# Reshaping an antibody Fv against an acyl carrier protein

A phenylalanine sits on a helix of this acyl carrier protein from Acidobacteriota, with leucine and valine nearby and acidic residues around the edges. This patch is the site addressed by an antibody Fv.

Target sequence: METIQQLETIQQHCIKLIATAKKVPPETLSPASTFDEVGLDSLDKVTLAFDVEEAYDIAIPESALATIDNIGAMAAAIQQAVAAKPVTPDSQTSTA

Starting design: VH: EVQLQQSGPELVKPGASVKMSCKASGYTITDYNMHWNKQSHGKSLEWIGYINPDSGDTGYNHKFKGKATLTVDKSSSTAYMDVRTLTSEDSAVYYCGRSFFGIIKYWGQGTTLTVSS VL: DVLMTQTPLSLPVSLGDQASISCRSSQTLINSEGHDDLEWYLQKPGQSPKLLIYKASNRFSGVPDRFSGSGSGTDFTLKISRVEAEDLGVYYCFQTLADPPTFGGGTKLEIK

The predicted pose of the binder on its target:
Amino acid sequence: METIQQLETIQQHCIKLIATAKKVPPETLSPASTFDEVGLDSLDKVTLAFDVEEAYDIAIPESALATIDNIGAMAAAIQQAVAAKPVTPDSQTSTA
Amino acid sequence: EVQLQQSGPELVKPGASVKMSCKASGYTITDYNMHWNKQSHGKSLEWIGYINPDSGDTGYNHKFKGKATLTVDKSSSTAYMDVRTLTSEDSAVYYCGRSFFGIIKYWGQGTTLTVSS
Amino acid sequence: DVLMTQTPLSLPVSLGDQASISCRSSQTLINSEGHDDLEWYLQKPGQSPKLLIYKASNRFSGVPDRFSGSGSGTDFTLKISRVEAEDLGVYYCFQTLADPPTFGGGTKLEIK
């Protein structure tokens, strides 16, 4: 339940970012939309990676980005990176 | 959060060598190239070189070949730069930086090297 | 090596002024995809450099929209529409197309 909702939230966030970057209505995009279909070049992908890394406090390596070819795969990679984040000293010492 | 924590200031004599460190946290060090830059007091930055921490492959600015040597210890997530045969012209602040497609998003805080006789 | 020439070397301003900083390269920085391999960094006093603009005109996340980068090929400009105290420091352009990557000489933005 929570994991499915998290993935769907990430998918919609990616759609919004890409729709903004390509100046298209977000409703024309779906998780199945490929980066080639929407016309993302390498600069667009770098920009998307920077935005995602800021939003989720994650890292997306160059090699991983090169293998992602659609919005759904991007969202899945983000979800996986969020789940795999290293524990930082601030996270360990933080109290609610 | 990604952090690059560099080793403390060094005061050394001409002719010596120094090895400074850059410890990466908040990401997997092998996922990105590490770059090193030099900034002499009150001057611009100079690119020294990079290391691919996964393969150990390096590339150097021709000005620093034979002067600087870049290495990585994967197990400690730490990049190193050894600067040899020091002269007063090597006095500078040295920065490590993590790159993504050649763009340096994260910089260490710098290591100040003072070469004084 | 690619020479990166920044002008002016020092730019005194009053808070609220517009600032404009030029960077010129000795050769084109347009890569094989048609984008310019040119970054802008800001180094505030006592700090390490921080990324502002990548690929000539793309604002990095969290950078205020009063910063804009423009230009292509050999001639690039960074503009600050309304200078704030936190904008003071040294601005560097940086090219990564040609080996070795090279920085400009820097432009110091300072209070008049």

All structures and outcomes here are computational predictions, and none has been confirmed by experiment. Numbering runs sequentially along each chain and follows no antibody scheme. Binder residues are marked VH or VL, and all others belong to the target. Each round is compared with the baseline, the best design so far.

## 1. VH G26E and VL H35Y

VH G26, in CDR-H1, grazes target P86, while VL H35, in CDR-L1, hydrogen-bonds to D41 and rests against L43. Together the swaps are predicted to strengthen binding, and both enter the baseline.

VL Y35 keeps the D41 bond and the L43 contact, and VH E26 stays peripheral. Elsewhere, VH Y32 loses its bond to E53. These contacts do not explain the gain.

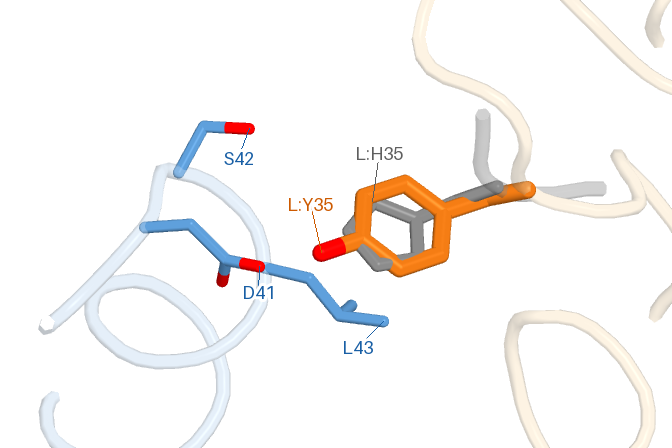
VL H35Y beside D41, S42 and L43, with the old side chain gray, the new one orange and target residues blue. These views use one predicted model apiece and draw its polar contacts as dashes; a bond that most other predictions lack is treated as absent in the text.

## 2. VH F100L/F101E

In CDR-H3, VH F100 lies against V46, A49, F50, E62 and L65, while VH F101 meets V46, E62 and L65. The pair comes out behind in the prediction and is dropped.

VH L100 reaches only F50 and E62. VH E101 keeps a backbone bond to E62 but brings a like charge close to it. Lost hydrophobic contact and repulsion may both contribute.

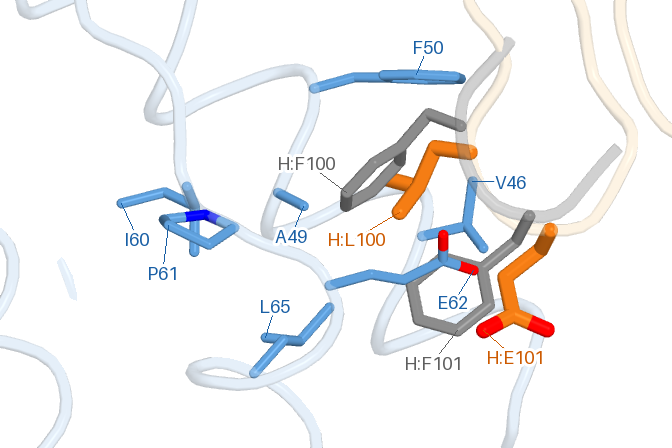
VH F100L/F101E among target V46, F50, E62 and L65.

## 3. VH Y32H

VH Y32, in CDR-H1, hydrogen-bonds to the I60 backbone and touches P61 and E62. The modelled interface improves, and the swap is kept.

Histidine retains the bond and the P61 contact but leaves E62. The smaller polar ring may fit more comfortably against this target loop.

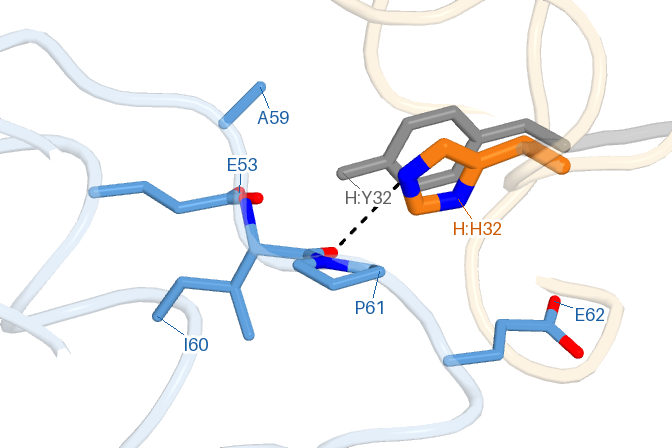
VH Y32H beside target I60, P61 and E62.

## 4. VH D31M

The neighbouring VH D31 leans on P61. Methionine is predicted to weaken binding, so aspartate stays.

VH M31 adds contact with A59, but VH H32 loses P61. A longer, nonpolar side chain may disturb how CDR-H1 sits.

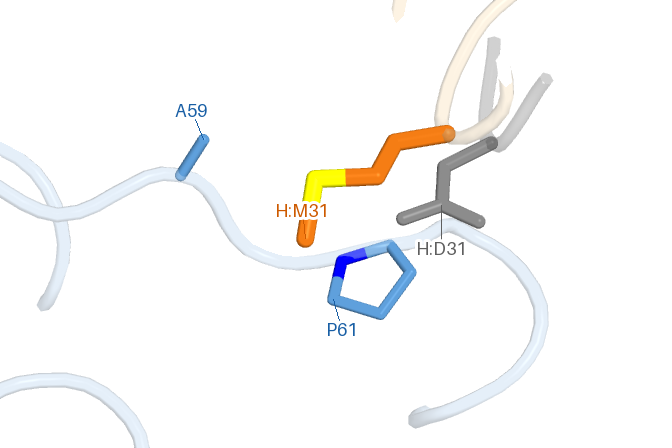
VH D31M near target A59 and P61.

## 5. VL Y35W/S61T

VL Y35 bonds to D41 and touches L43. VL S61, in CDR-L2, bonds to D51 and the F50 backbone and contacts E54. The prediction is essentially unchanged, and the baseline stands.

VL W35 gives up the hydrogen bond and lies across D41, S42 and L43. VL T61 loses the backbone bond but keeps D51, suggesting that another small hydroxyl can serve here.

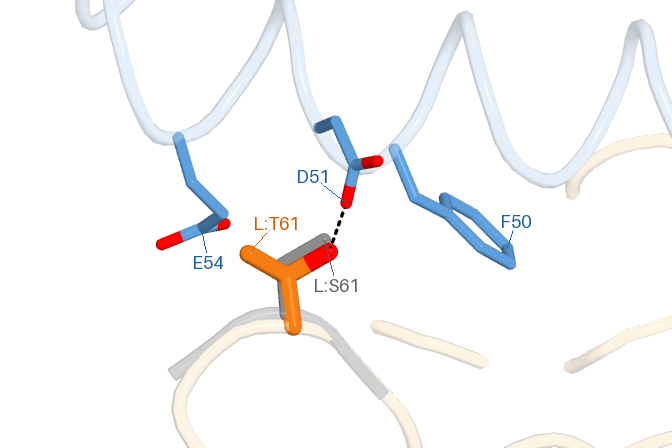
VL S61T with target F50, D51 and E54.

## 6. VH K105N and VL Y35N

VH K105, in CDR-H3, touches F50 and forms a salt bridge with E53, while VL Y35 engages D41 and L43. This variant is superior by the score, and both asparagines carry forward.

VH N105 only skims F50 and E53, and VL N35 retains just L43. The thinner contacts do not explain the gain, although exposed polar pairs often contribute little because water competes for them.

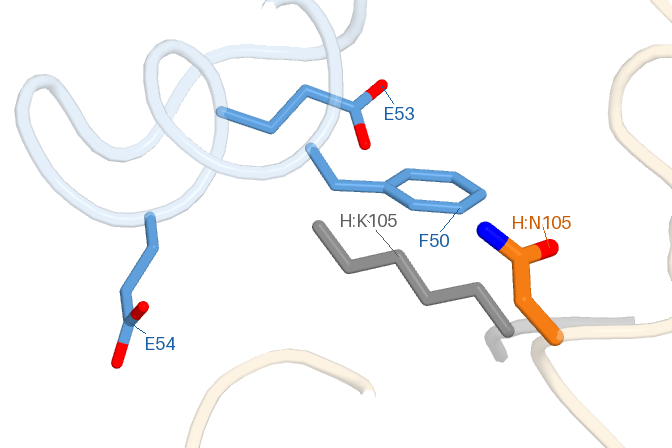
VH K105N near target F50, E53 and E54.

## 7. VH F100V and VL Y54F

VH F100 now contacts V46, A49, F50, I60, E62 and L65. Framework residue VL Y54 lies along L43, T47 and F50 and hydrogen-bonds to T47. The modelled interface deteriorates sharply, and neither swap is kept.

VH V100 reaches only V46 and F50. VL F54 keeps its ring contacts but has no hydroxyl for T47. Either loss could be responsible.

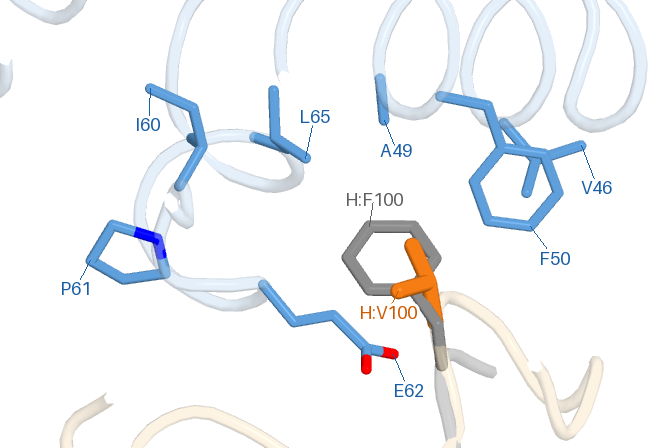
VH F100V among target V46, A49, F50, I60 and L65.

## 8. VH S99R/F101W

VH S99 brushes E62, while VH F101 contacts V46, E62 and L65. The variant falls far behind in the prediction and is discarded.

VH R99 forms no salt bridge with E62, and VH W101 shifts toward S42 while keeping V46 and L65. The extra bulk may strain CDR-H3, though the contacts do not establish this.

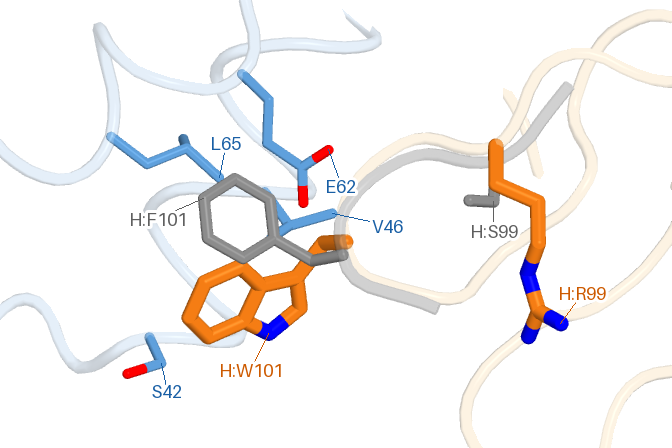
VH S99R/F101W beside target S42, V46, E62 and L65.

## 9. VH F100M

VH F100, nestled between the target's V46–F50 stretch and I60, E62 and L65, now changes alone. Methionine is inferior by the score, so the ring remains.

VH M100 holds F50, I60 and E62 but loses V46, A49 and L65. Hydrophobicity alone seems insufficient, and a broad, flat ring probably fills this space better than a flexible chain.

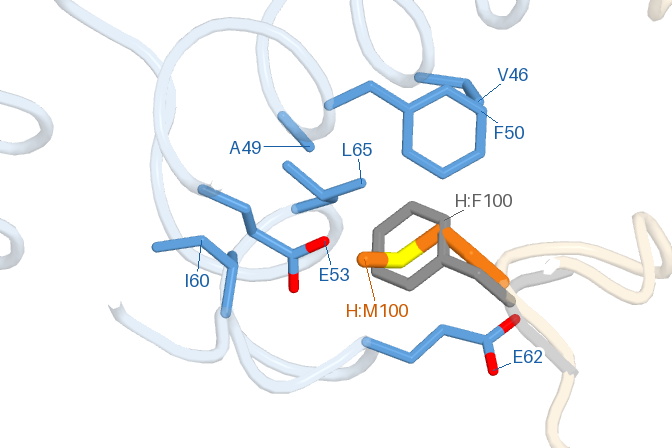
VH F100M among target V46, A49, F50, I60, E62 and L65.

## 10. VL N58F

VL N58, in CDR-L2, has only glancing contact with L43 and T47. Predicted binding holds level, and the swap is not adopted.

The new ring settles against L43, apparently too far out at the rim to add much.

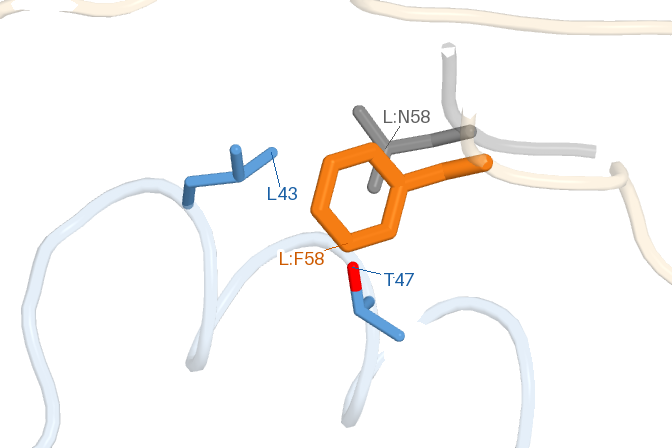
VL N58F near target L43 and T47.

## 11. VL E33Q

VL E33, in CDR-L1, hydrogen-bonds to S42. Glutamine makes no appreciable difference to the score, leaving the baseline in place.

VL Q33 merely grazes S42, which suggests that neither the bond nor the charge matters much.

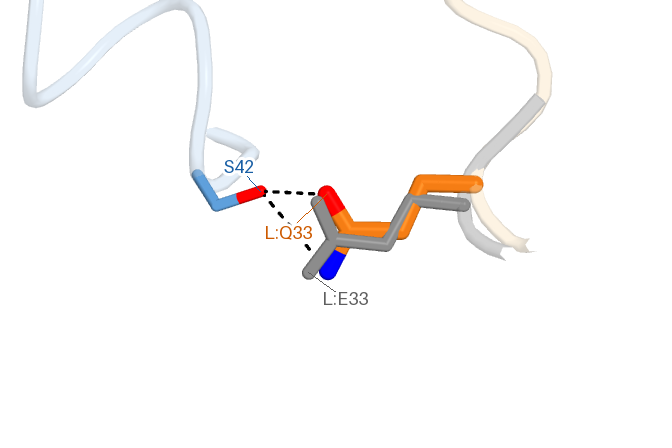
VL E33Q beside target S42.

## 12. VH F101V and VL F60K

VH F101 meets V46, E62 and L65, and VL F60, in CDR-L2, rests on F50. The prediction is roughly a tie, so both phenylalanines stay.

VH V101 loses L65 but preserves the V46 contact and the backbone bond to E62. VL K60 still touches F50, plausibly through its aliphatic stem. Neither ring appears essential.

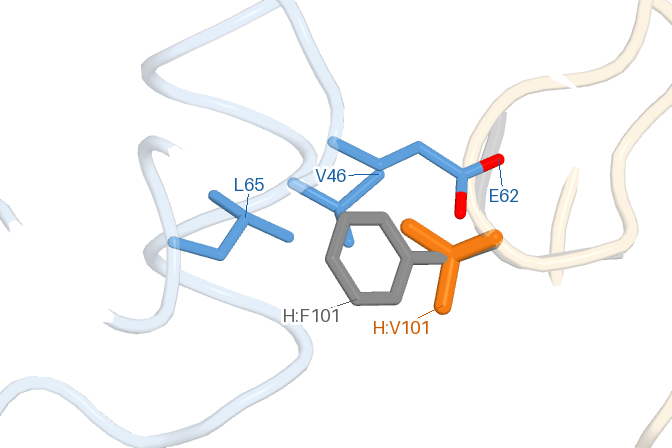
VH F101V with target V46, E62 and L65.

## 13. VH I103V and VL S61F

VH I103, in CDR-H3, lightly touches V46 and F50, while VL S61 bonds to the F50 backbone and contacts E54. The swaps are predicted to weaken binding and are set aside.

VH V103 skims only F50, and VL F61 touches E54 without a hydrogen bond. A large nonpolar ring may suit this acidic edge poorly, though the shorter VH side chain could also contribute.

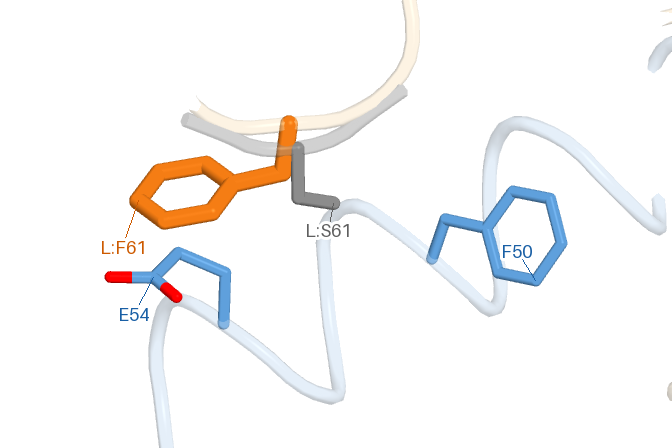
VL S61F near target F50 and E54.

## 14. VL K55E/S61K

In CDR-L2, VL K55 lies against L43, and VL S61 engages the F50 backbone and E54. The modelled interface deteriorates, and the baseline holds.

VL E55 still meets L43. VL K61 loses the hydrogen bond and gains no salt bridge to E54. That loss, or the charge reversal at VL position 55, may account for the decline.

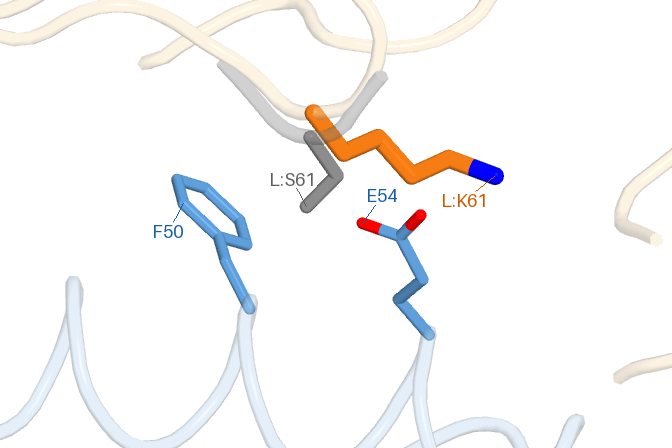
VL S61K near target F50 and E54.

## 15. VH E26G and VL N35Y

These swaps restore earlier residues. VH E26 grazes A59, and VL N35 contacts L43. The result is about even by the score, and neither reversal is kept.

VH G26 stays peripheral, while VL Y35 regains the D41 bond. This hints that VH K105N drives the gain in round 6, although opposing effects could cancel here.

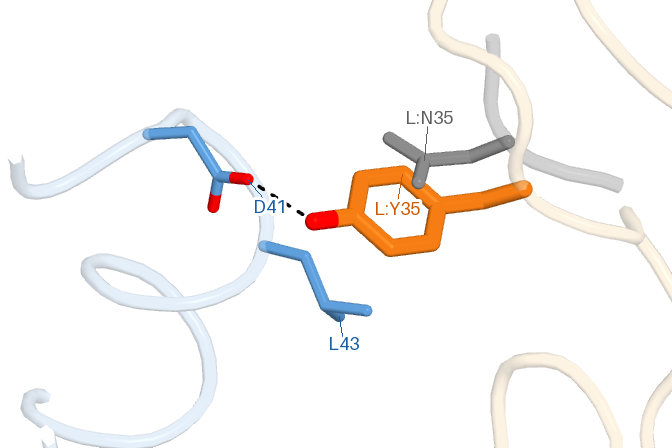
VL N35Y beside target D41 and L43.

## 16. VH F100I and VL S61R

VH F100 spans the patch around V46, F50 and L65, and VL S61 bonds to the F50 backbone. Predicted binding weakens greatly, so both swaps are dropped.

VH I100 retains only F50, while VL R61 trades its backbone bond for salt bridges with D51 and E54. Given round 9, the missing ring is a likely cause, and the new charge pairs do not rescue the design.

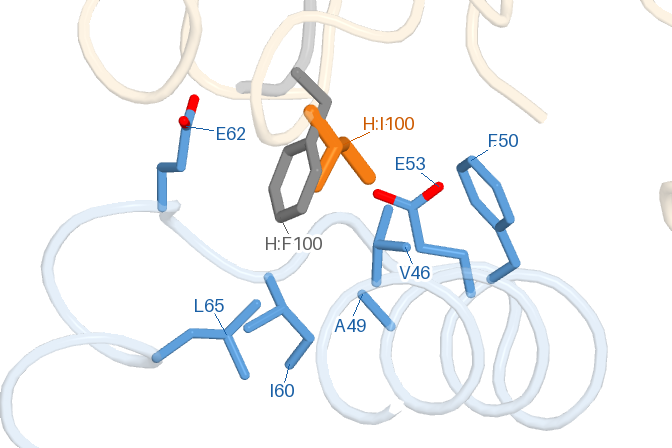
VH F100I among target V46, A49, F50, I60 and L65.

## 17. VH F101H and VL Y54N

VH F101 contacts V46, E62 and L65, while VL Y54 covers L43 and F50 and bonds to T47. The pair is markedly inferior by the score and is not retained.

VH H101 keeps its partners and adds hydrogen bonds to E62, whereas VL N54 scarcely reaches the target. Losing the tyrosine is the likelier cause, though a polar histidine beside V46 and L65 may also cost something.

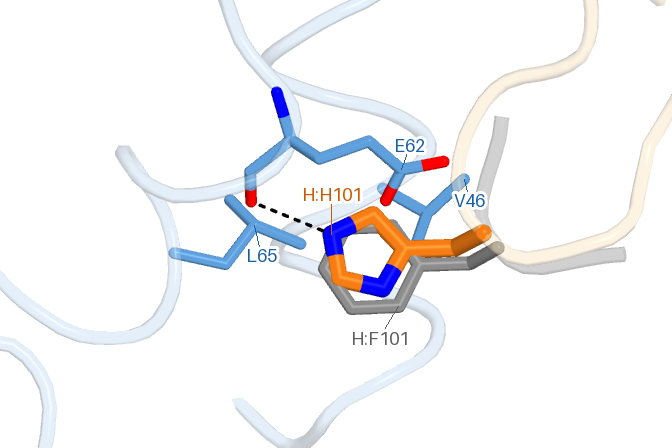
VH F101H with target V46, E62 and L65.

## 18. VH Y27G

VH Y27, in CDR-H1, only brushes A59. Glycine comes out behind in the prediction, and tyrosine stays.

VH G27 has no lasting target contact, and VH D31 makes new bonds to the E62 and S63 backbone. The tyrosine may therefore support the shape of its own loop.

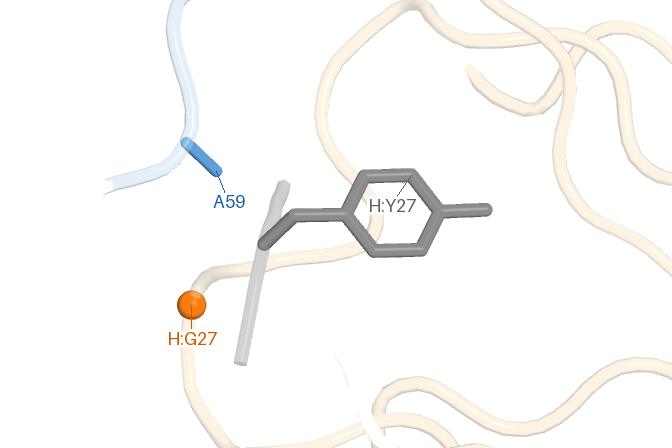
VH Y27G near target A59.

## The resulting design

The overall best is the design from round 6, carrying VH G26E/Y32H/K105N and VL H35N relative to the start. It comes out far ahead of the starting Fv in the prediction, and its interface is modelled with confidence.

Final design: VH: EVQLQQSGPELVKPGASVKMSCKASEYTITDHNMHWNKQSHGKSLEWIGYINPDSGDTGYNHKFKGKATLTVDKSSSTAYMDVRTLTSEDSAVYYCGRSFFGIINYWGQGTTLTVSS VL: DVLMTQTPLSLPVSLGDQASISCRSSQTLINSEGNDDLEWYLQKPGQSPKLLIYKASNRFSGVPDRFSGSGSGTDFTLKISRVEAEDLGVYYCFQTLADPPTFGGGTKLEIK

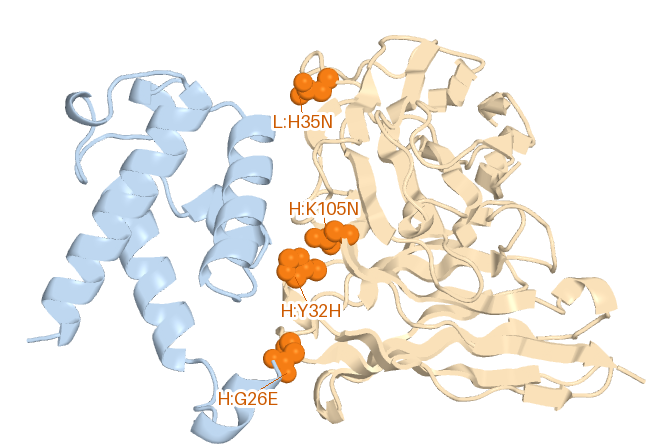
The final complex, with the target pale blue, the binder pale orange and side chains that differ from the start as orange spheres.

## What this target wants from a binder

The predictions favor phenylalanine at VH 100, spanning target V46, A49, F50, I60, E62 and L65. They also favor tyrosine at VL 54, covering L43 and F50 and bonding to T47, and a small hydroxyl side chain at VL 61, though both inferences rest on paired swaps. VH 101 appears to accept phenylalanine or valine against V46, with its backbone bonded to E62.

Around this core, the favored design uses modest polar residues: histidine at VH 32 against the I60 backbone, aspartate at VH 31 and asparagine at VH 105. VL 33, 35, 58 and 60 seem more tolerant.

The predictions argue against aliphatic replacements at VH 100 and glycine at VH 27. Less certainly, they disfavor extra bulk in CDR-H3, an acid at VH 101 beside E62, and large residues at VL 61. An added salt bridge or hydrogen bond is not enough reason to expect stronger binding here.